# Antibody Fv design against a bacterial YCII-related protein

The site on this bacterial YCII-related domain-containing protein posed a problem of mixed chemistry. Its helices placed proline, alanine and leucine beside glutamine and charged side chains of both signs, so a binder had to cover nonpolar surface without burying polar groups and leaving them unpaired. All structures were models, and every gain, loss or tie in binding was computed rather than measured.

Target sequence: MKFFLIELEYLVPLEKLDQAVPAHREFLQTLYDIGTLLLSGPKEPRNGGMIIAKSISLEKISETMKEDPFAKLGYANYKYTEFHPVKHQTFLKSWLES

Starting Fv: VH: EVQLVESGGGLVQPGGSLRLSCAASGFTLSDYYIHWVRQAPGKGLEWVASILPRESYISYADSVKGRFTISADTSKNTAYLQMNSLRAEDTAVYYCARGIQTSGGYSTGYLAYWGQGTLVTVSS VL: DIQMTQSPSSLSASVGDRVTITCRASQSIMNLFAWYQQKPGKAPKLLIYSASKLQSGVPSRFSGSRSGTDFTLTISSLQPEDFATYYCQQSFLLPFTFGQGTKVEIK

Predicted starting complex, target first:
């Protein structure tokens, strides 16, 4: 199992982006439901977003994220950084090891 | 139990104003998109406005922009639709609605919970 | 705005009939799509979400499917309580838009 920080950069004004936020969050919910995502949210300042995910590979998670409404619409770019969570709060252990 | 109850509908003359209320119970309103959807007599459904109170995301249909204002009072767990400069074509039953329950409270587009509706009639 | 076109506008059917209602989106909306049932004087009731997922408490005779921008609601064996108006809805972009409705009437 591998772990990724996924950074989104918004490519459109927030007014336009906000039209697709409901769909984007419905998509993310499907990934939360199967345990792929740990957490996500907009950056401050709100020029993008951050997502923490797990996957068997970069190829798998990047292919999955192509189904994001923000990706389909061309509203965001995605940057993937793999990391190893060697230190963490104990309440995260079940997510990290499942 | 998730419940939504609209109030504040009534008869008003063109150019008049009304404020609709959507009282929520069984969930924390600030965590969810709340939508107003209207239905003119004998007609289909039209989305009017949405608010996500926690993040202050607000959107309006073009037909109501500049005339309607959506808001929320999180201390009362209630959303509002202030309707100004009312026109005959605004005559409808107004529903408030919320999406399917999700972790984090952000389900938004699949409207699983609806109030009973409140009738707004704009007539001279 | 994304237009949702339902077909037919109305149909007559008997109890036990298989009923199919279709809805076409004016552009790709992925599977961000729902079906609603509405009876006179009542709020709409969510039947199907994500194009094909059955909402809790909805009978299994209801099903939904997608082919590209074409979406289908099927009622496998029509029951007396299914005589209603049905609406499709896209949830891909605000403004959310609904089809014009399909009235299912008793034959």
């Amino acid at each position: 199992m591998k772990f990724f920080l996924i950074e989104l950069e918004y490519l459109v004004p927030l007014e336009k982006l906000d039209q697709a936020v409901p769909a984007h969050r419905e998509f993310l919910q499907t990934l939360y439901d199967i345990g792929t995502l740990l957490l996500s949210g907009p950056k401050e300042p709100r020029n993008g977003g951050m997502i923490i995910a797990k996957s068997i590979s970069l190829e798998k998670i990047s292919e999955t994220m192509k189904e994001d409404p923000f990706a389909k619409l061309g509203y965001a770019n995605y940057k993937y950084t793999e990391f190893h969570p060697v230190k963490h709060q104990t309440f995260l252990k079940s997510w990290l090891e499942s | 139990e998730v419940q939504l109850v609209e109030s504040g509908g009534g008869l008003v003359q063109p150019g008049g104003s009304l404020r609709l209320s959507c009282a929520a119970s069984g969930f924390t309103l600030s965590d969810y998109y709340i939508h107003w959807v209207r239905q003119a007599p004998g007609k289909g459904l039209e989305w009017v406005a949405s608010i996500l109170p926690r993040e202050s995301y607000i959107s309006y249909a073009d037909s109501v922009k500049g005339r309607f204002t959506i808001s929320a009072d999180t201390s009362k767990n209630t959303a509002y639709l202030q309707m100004n400069s009312l026109r005959a074509e605004d005559t409808a039953v107004y529903y408030c609605a919320r999406g399917i329950q999700t972790s984090g409270g952000y389900s938004t587009g699949y409207l699983a919970y609806w109030g009973q509706g409140t009738l707004v009639t704009v007539s001279s | 705005d994304i237009q949702m076109t339902q077909s037919p506008s109305s149909l007559s059917a008997s109890v036990g009939d298989r009923v199919t209602i279709t809805c076409r989106a004016s552009q790709s909306i992925m599977n961000l799509f729902a079906w609603y049932q509405q009876k006179p004087g009542k709020a709409p009731k969510l039947l199907i979400y994500s194009a094909s997922k059955l909402q809790s408490g909805v009978p299994s005779r209801f099903s939904g499917s997608r082919s590209g921008t074409d979406f289908t609601l099927t009622i496998s064996s029509l029951q007396p309580e299914d005589f209603a108006t049905y609406y499709c809805q896209q949830s891909f972009l605000l403004p959310f838009t609904f089809g014009q409705g399909t009235k299912v009437e008793i034959k």

HC and LC mark the binder's heavy and light chains, each numbered sequentially rather than by an antibody scheme. Residues without either prefix belong to the target. A script chose the replacements, and each trial was compared with the baseline, the best design up to that point.

## Trial 1: HC T108P and LC L93Q

With HC T108P and LC L93Q, the Fv was predicted to bind far more weakly. HC Thr108, in CDR-H3, had hydrogen-bonded to the Pro22 backbone and, through its own backbone, to Glu26. LC Leu93, in CDR-L3, had rested against Gln19, Ala20 and Leu73. The variant could not be placed reliably, so its contacts were unknown. Proline lacks both a hydroxyl and a backbone NH, and glutamine is polar, so either could have been responsible. Neither was kept.

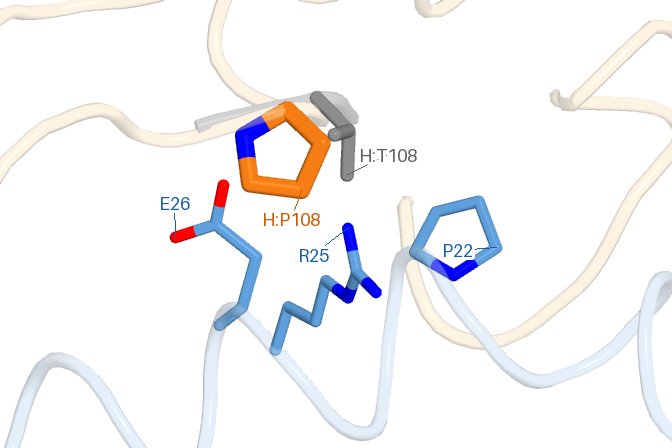
HC T108P is shown near Pro22, Arg25 and Glu26, with the old side chain gray, the new one orange and target residues blue. Throughout, dashed lines are the polar contacts of just the one model drawn; the text follows the consensus of the predictions, so the two can differ.

## Trial 2: HC Y33I

HC Y33I was expected to reduce affinity. The CDR-H1 tyrosine had lain against Pro22, whereas isoleucine found no lasting contact. It probably offered neither the ring's reach nor a polar group to compensate. A new hydrogen bond from the HC Gly104 backbone to Gln29 was not enough, and the tyrosine stayed.

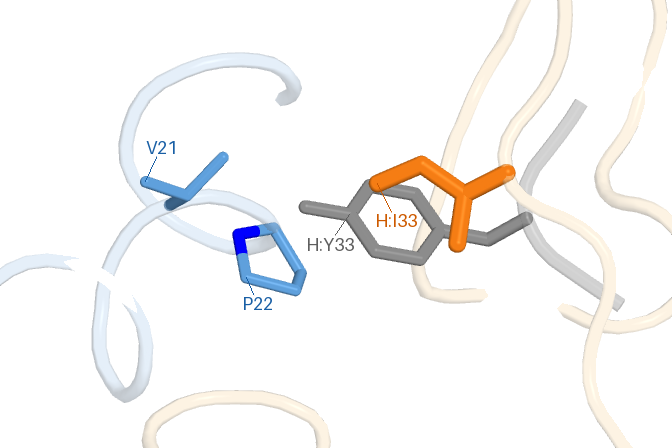
HC Y33I is shown with Val21 and Pro22.

## Trial 3: HC Y33R and LC F92V

The modelled interface deteriorated sharply with HC Y33R and LC F92V. HC Arg33 still touched Pro22, but LC Val92 only grazed Gln19, Ala20 and Ala23, abandoning the Pro69 and Leu73 surface that phenylalanine had covered. LC Met30 also lost Glu67, and LC Phe96 lost Pro22. Valine may have been too short, or arginine unwelcome near Arg25. Both were discarded.

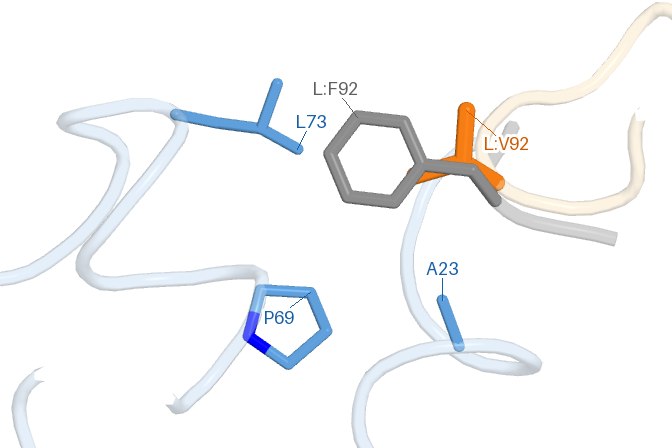
LC F92V is shown with Ala23, Pro69 and Leu73.

## Trial 4: HC Y57E and HC S107H

HC Y57E with HC S107H was expected to give a much weaker binder. HC Tyr57, in CDR-H2, had contacted Val21 and hydrogen-bonded to Arg46. Glutamate instead paired with Arg25, while HC Glu55 lost its own salt bridge there, suggesting that one acid merely displaced another. HC His107 kept serine's bond to Glu26 and reached Gln29 and Asp33, but HC Thr102 left Gln29. The pair was dropped.

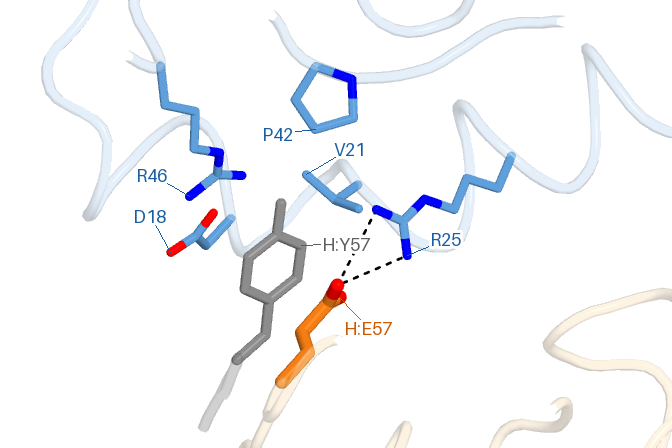
HC Y57E is shown with Asp18, Val21, Arg25, Pro42 and Arg46.

## Trial 5: LC L32F

LC L32F was predicted to bind more tightly. In CDR-L1, phenylalanine preserved leucine's contacts with Ala23 and Glu26 and extended to Pro69, which LC Met30 gave up. Aromatic faces sit well against proline rings, and the larger side chain probably filled this space more fully. The variant became the baseline.

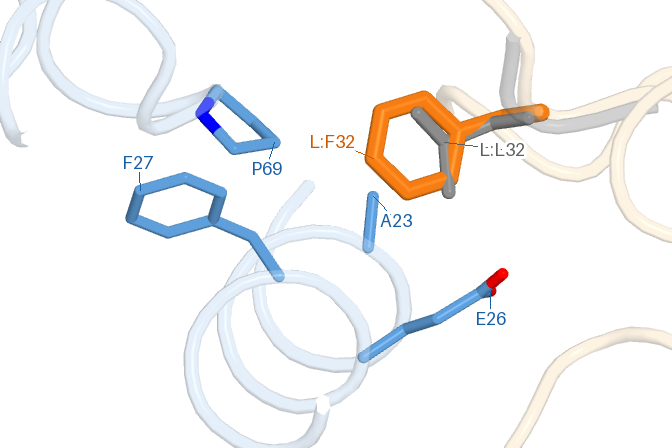
LC L32F is shown with Ala23, Glu26, Phe27 and Pro69.

## Trial 6: HC G109A and LC S91D

Together, HC G109A and LC S91D were expected to reduce affinity greatly. HC Gly109 had brushed Glu26, and alanine made no stable contact. LC Ser91 had skimmed Ala23 and Glu26, while aspartate skimmed only Ala23. HC Tyr110 lost a hydrogen bond to Glu26, and contacts with Val21 and Glu67 also disappeared. An acid so near Glu26 was a plausible cause, though it was not tested alone. Neither replacement was retained.

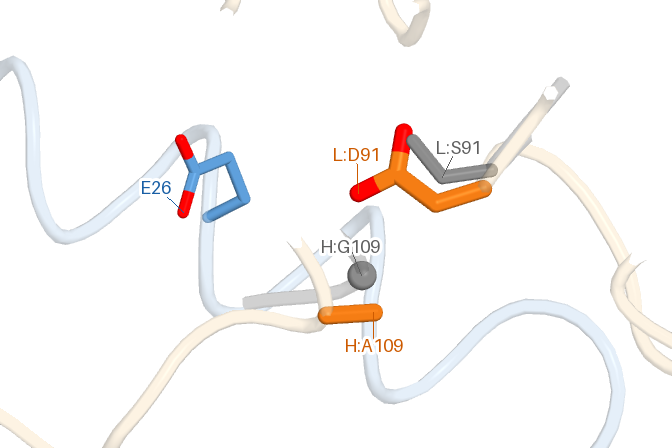
LC S91D and HC G109A are shown with Glu26.

## Trial 7: HC T102F and LC F92R

A far weaker binder was predicted for HC T102F plus LC F92R. HC Phe102 met Gln29 much as threonine had. LC Arg92, however, lost Pro69 and made only glancing contacts, including with Lys72 and Leu73, while LC Leu93 slipped off Leu73. A positive charge probably suited this nonpolar patch beside a lysine poorly. The baseline stood.

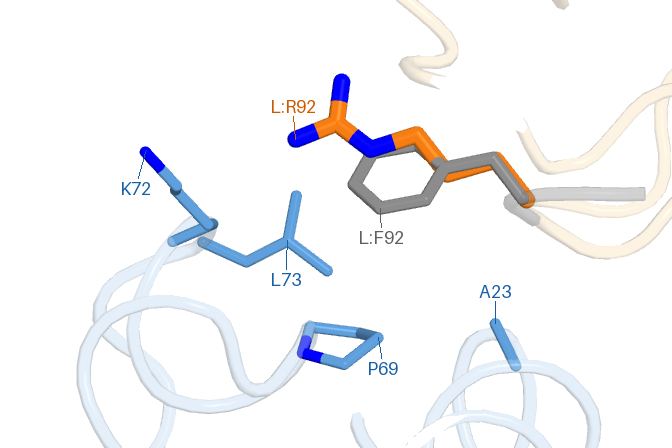
LC F92R is shown with Ala23, Pro69, Lys72 and Leu73.

## Trial 8: HC Y106R

HC Y106R left predicted binding about the same. The CDR-H3 tyrosine had no persistent target contact, whereas arginine lay against Arg25. Any benefit from the added contact may have been cancelled by repulsion between like charges. The tyrosine was kept.

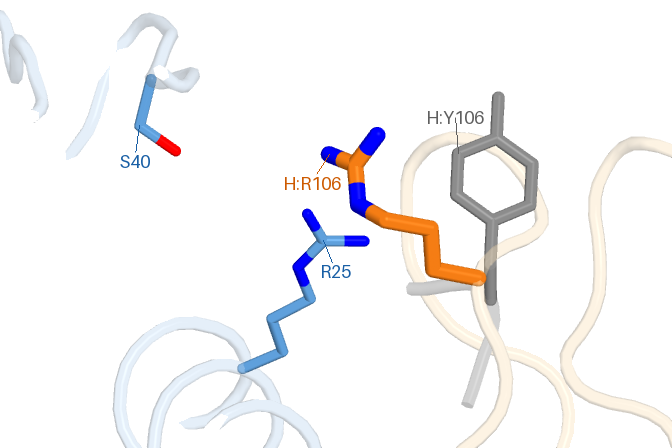
HC Y106R is shown with Arg25 and Ser40.

## Trial 9: LC F92W and LC L93N

LC F92W and LC L93N made the modelled interface deteriorate severely. Tryptophan still covered Pro69 and Leu73 and added Lys72. LC Asn93 held only Gln19, losing leucine's contacts with Ala20 and Leu73, and LC Met30 left Glu67. The lost nonpolar contact seemed the likelier cause, although tryptophan's bulk could have contributed. Both were set aside.

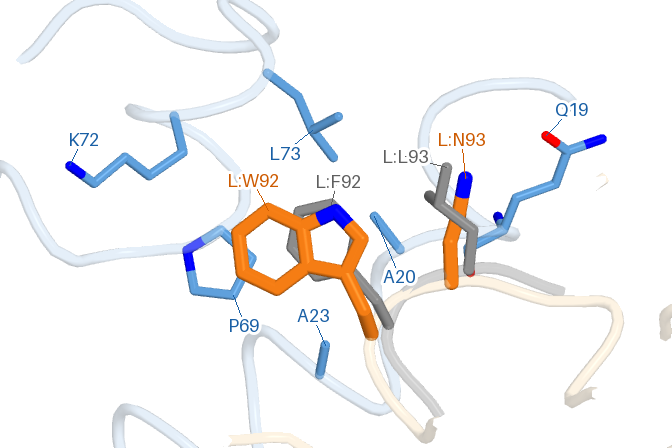
LC F92W and LC L93N are shown with Gln19, Ala20, Ala23, Pro69, Lys72 and Leu73.

## Trial 10: HC G104T and HC G109I

HC G104T and HC G109I were expected to enhance affinity. These CDR-H3 glycines had only brushed Gln29 and Glu26, respectively. HC Thr104 now hydrogen-bonded to Gln29 and Asp33, and HC Ile109 lay against Pro22 and Glu26, with a backbone bond to the latter. HC Thr102 gained a bond to Asp33. Meanwhile, HC Tyr33 withdrew from Val21 and Pro22, and HC Tyr57 gained Pro22 but lost its bond to Arg46.

A hydroxyl facing polar groups and a hydrocarbon facing proline both made chemical sense, but their contributions could not be separated. Both entered the baseline.

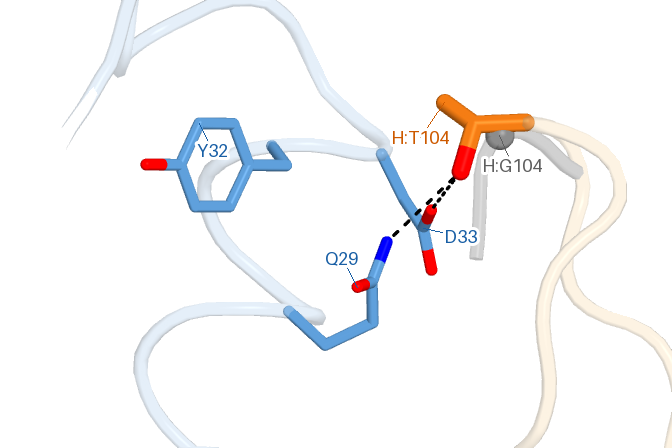
HC G104T is shown with Gln29, Tyr32 and Asp33, with the old binder laid onto the new pose.

## Trial 11: HC I109N and LC F92H

The Fv carrying HC I109N and LC F92H was predicted to bind much more weakly. HC Asn109 scarcely reached Pro22 and Glu26 and lost the backbone bond, while LC His92 kept Leu73 but not Pro69. Each put a more polar side chain next to a proline, which likely outweighed new contacts from HC Tyr57 to Asp18 and HC Tyr110 to Glu26. Neither was adopted.

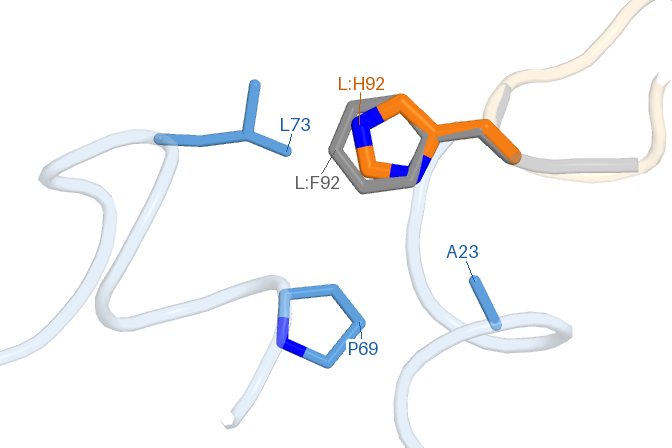
LC F92H is shown with Ala23, Pro69 and Leu73.

## Trial 12: HC T102N and HC I109N

HC T102N combined with HC I109N was expected to be a weaker binder. HC Asn109 again lost isoleucine's close fit with Pro22 and Glu26. HC Asn102 stayed against Gln29 but released Asp33, as did HC Thr104, which shifted toward Gln29 and Tyr32. A new bond from HC Tyr110 to Glu26 evidently did not make up for these losses, and the baseline was unchanged.

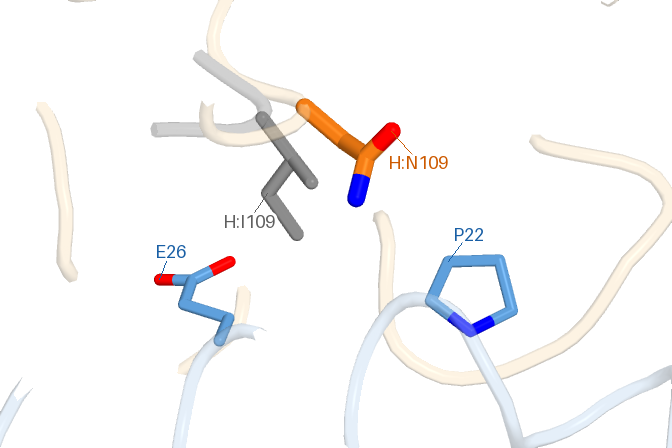
HC I109N is shown with Pro22 and Glu26.

## Trial 13: HC Y33D and HC L52D

The modelled interface improved with HC Y33D and HC L52D. HC Tyr33 had by now only marginal contact with Pro22, and aspartate formed a salt bridge with Arg25. In CDR-H2, HC Asp52 lightly touched Arg25 where leucine had made no regular contact. HC Tyr106 gained a hydrogen bond to Arg25 and HC Thr102 one to Gln29, while HC Glu55 lost its salt bridge and HC Ile109 its backbone bond.

Exchanging underused hydrophobic side chains for acids near an arginine plausibly explained the gain, though neither was tested alone. Both were carried forward.

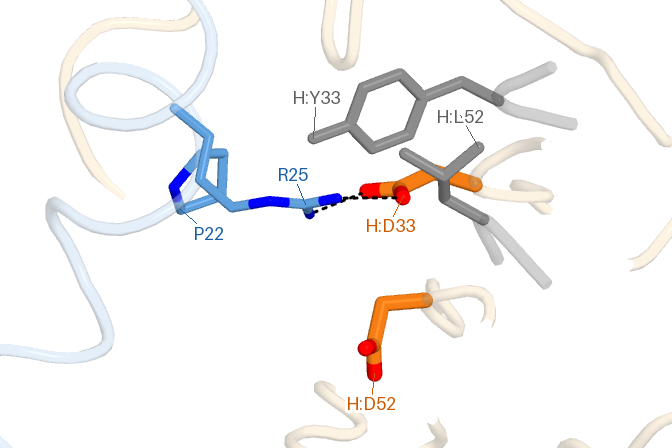
HC Y33D and HC L52D are shown with Pro22 and Arg25.

## Trial 14: HC Y110R and LC L93N

A large drop in affinity was expected from HC Y110R and LC L93N. HC Arg110 kept tyrosine's contact with Glu26 and added a salt bridge, and LC Asn93 hydrogen-bonded to Gln19 but lost Ala20. HC Thr102 and HC Thr104 both lost bonds to Asp33. The new polar pairs apparently could not repay the lost nonpolar contact and the disturbance to CDR-H3. Both replacements were rejected.

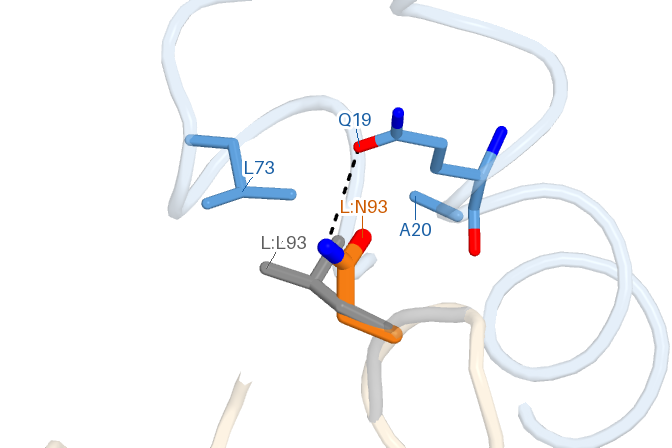
LC L93N is shown with Gln19, Ala20 and Leu73.

## Trial 15: LC F92Y and LC L94I

Predicted affinity held roughly steady with LC F92Y and LC L94I. Tyrosine covered Pro69 and Leu73 as phenylalanine had. Isoleucine preserved leucine's contacts with Gln19 and Pro22, including the backbone-to-backbone bond to Gln19, and HC Tyr57 picked up Asp18. Similar shapes seemed to do the same job, and the baseline remained.

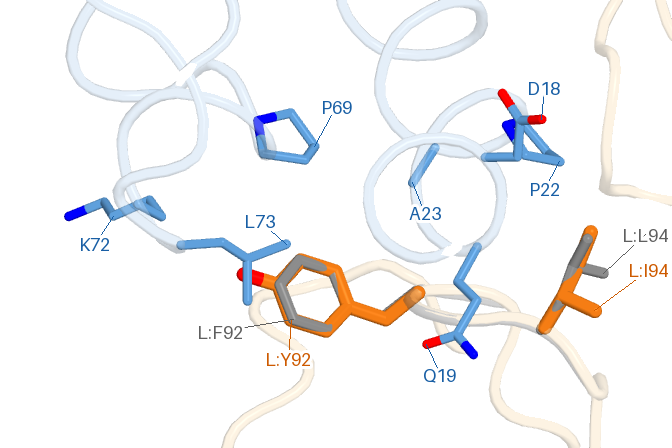
LC F92Y and LC L94I are shown with Asp18, Gln19, Pro22, Ala23, Pro69, Lys72 and Leu73.

## Trial 16: HC S103P and LC F96M

HC S103P and LC F96M left the modelled interface about as good as before. Proline rested against Asp33 in place of serine's hydrogen bond, HC Thr102 sat less closely against that residue, and LC Met96 lost phenylalanine's contact with Pro22. These contacts may have been dispensable, or the effects may have offset each other. Neither replacement was kept.

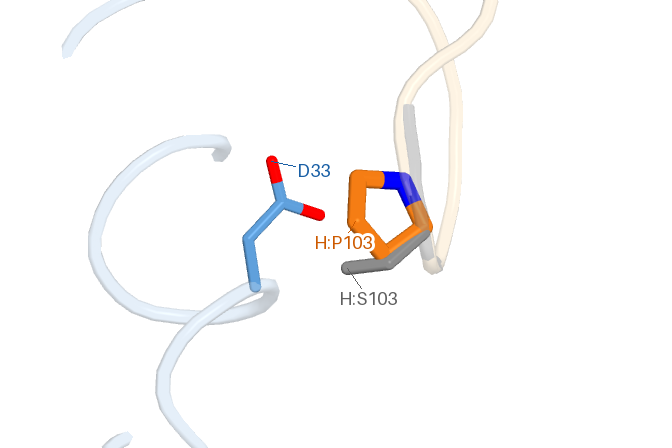
HC S103P is shown with Asp33.

## Trial 17: HC D52N and HC Y106E

Little change in binding was predicted for HC D52N with HC Y106E. HC Asn52 grazed Arg25 as aspartate had, hinting that this charge was not essential. HC Glu106 gave up tyrosine's bond to Arg25 and only brushed Gln29. HC Thr108 lost its bonds to Pro22 and Glu26, so the contacts did not readily explain the tie. The baseline was retained.

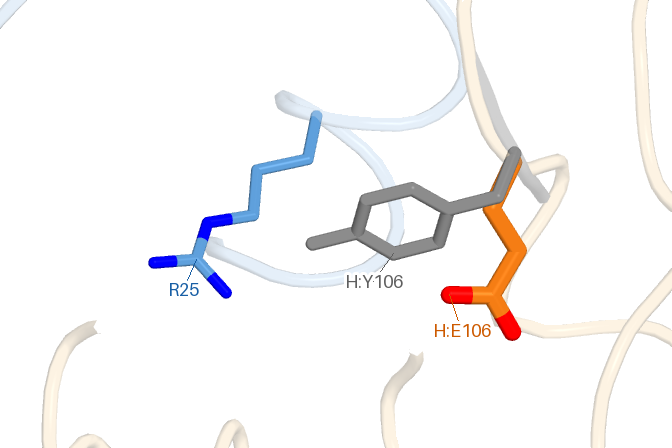
HC Y106E is shown with Arg25.

## Trial 18: LC F92K and LC L93Y

LC F92K and LC L93Y were expected to produce a far weaker binder. The original phenylalanine had covered Pro69 and Leu73, and the leucine Gln19 and Ala20. No trustworthy binding pose emerged for the variant. Lysine may have been repelled by Lys72, or tyrosine may have been too large, and both were discarded.

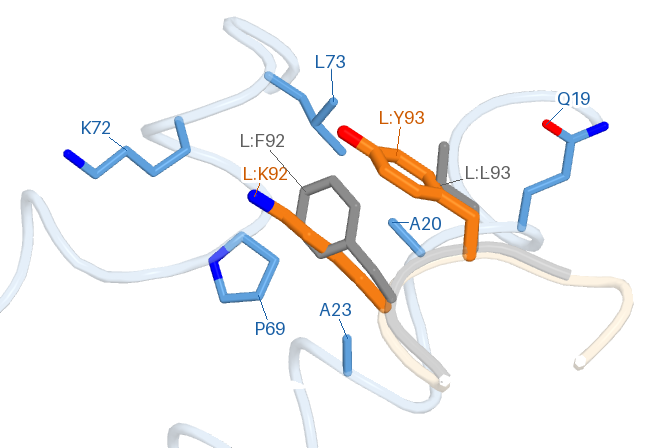
LC F92K and LC L93Y are shown with Gln19, Ala20, Ala23, Pro69, Lys72 and Leu73, with the variant laid onto the earlier design's pose.

## Resulting design

The best design came from trial 13 and carried LC L32F with HC Y33D, L52D, G104T and G109I. Its interface was modelled with confidence, and it was predicted to bind far more tightly than the starting Fv.

Final Fv: VH: EVQLVESGGGLVQPGGSLRLSCAASGFTLSDYDIHWVRQAPGKGLEWVASIDPRESYISYADSVKGRFTISADTSKNTAYLQMNSLRAEDTAVYYCARGIQTSTGYSTIYLAYWGQGTLVTVSS VL: DIQMTQSPSSLSASVGDRVTITCRASQSIMNFFAWYQQKPGKAPKLLIYSASKLQSGVPSRFSGSRSGTDFTLTISSLQPEDFATYYCQQSFLLPFTFGQGTKVEIK

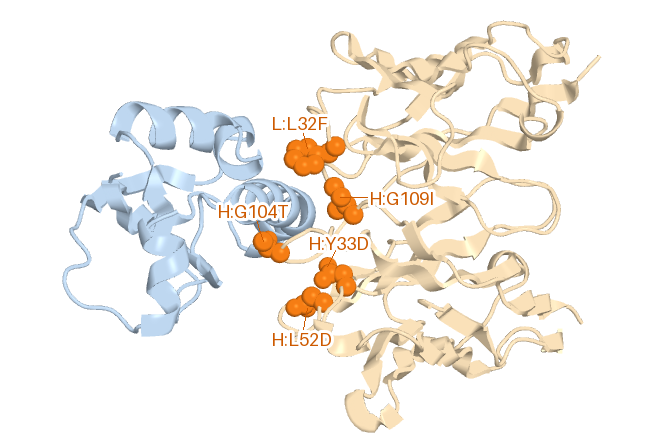
The whole final complex is shown with the target pale blue, the binder pale orange and side chains that differ from the start as orange spheres.

## What the predictions favored

Over the nonpolar surface, the predictions favored hydrophobic side chains: phenylalanine at LC 32 against Ala23 and Pro69, phenylalanine or tyrosine at LC 92 over Pro69 and Leu73, and leucine at LC 93 beside Ala20. Leucine or isoleucine served at LC 94, whose backbone bonded to Gln19. Isoleucine at HC 109 covered Pro22, and tyrosine at HC 57 covered Val21.

Along the polar surface, they favored aspartate at HC 33 opposite Arg25 and small hydroxyl side chains in CDR-H3, with HC Thr102 and HC Thr104 bonding to Gln29 and Asp33, and HC Ser107 and HC Thr108 to Glu26. HC 52, 103 and 106 and LC 96 appeared more tolerant.

The choices to avoid were small or charged residues at LC 92, polar ones at LC 93 or HC 109, an acid at LC 91 and proline at HC 108, though all were tested only in pairs. A new salt bridge or hydrogen bond did not secure a predicted gain when established contacts were lost with it.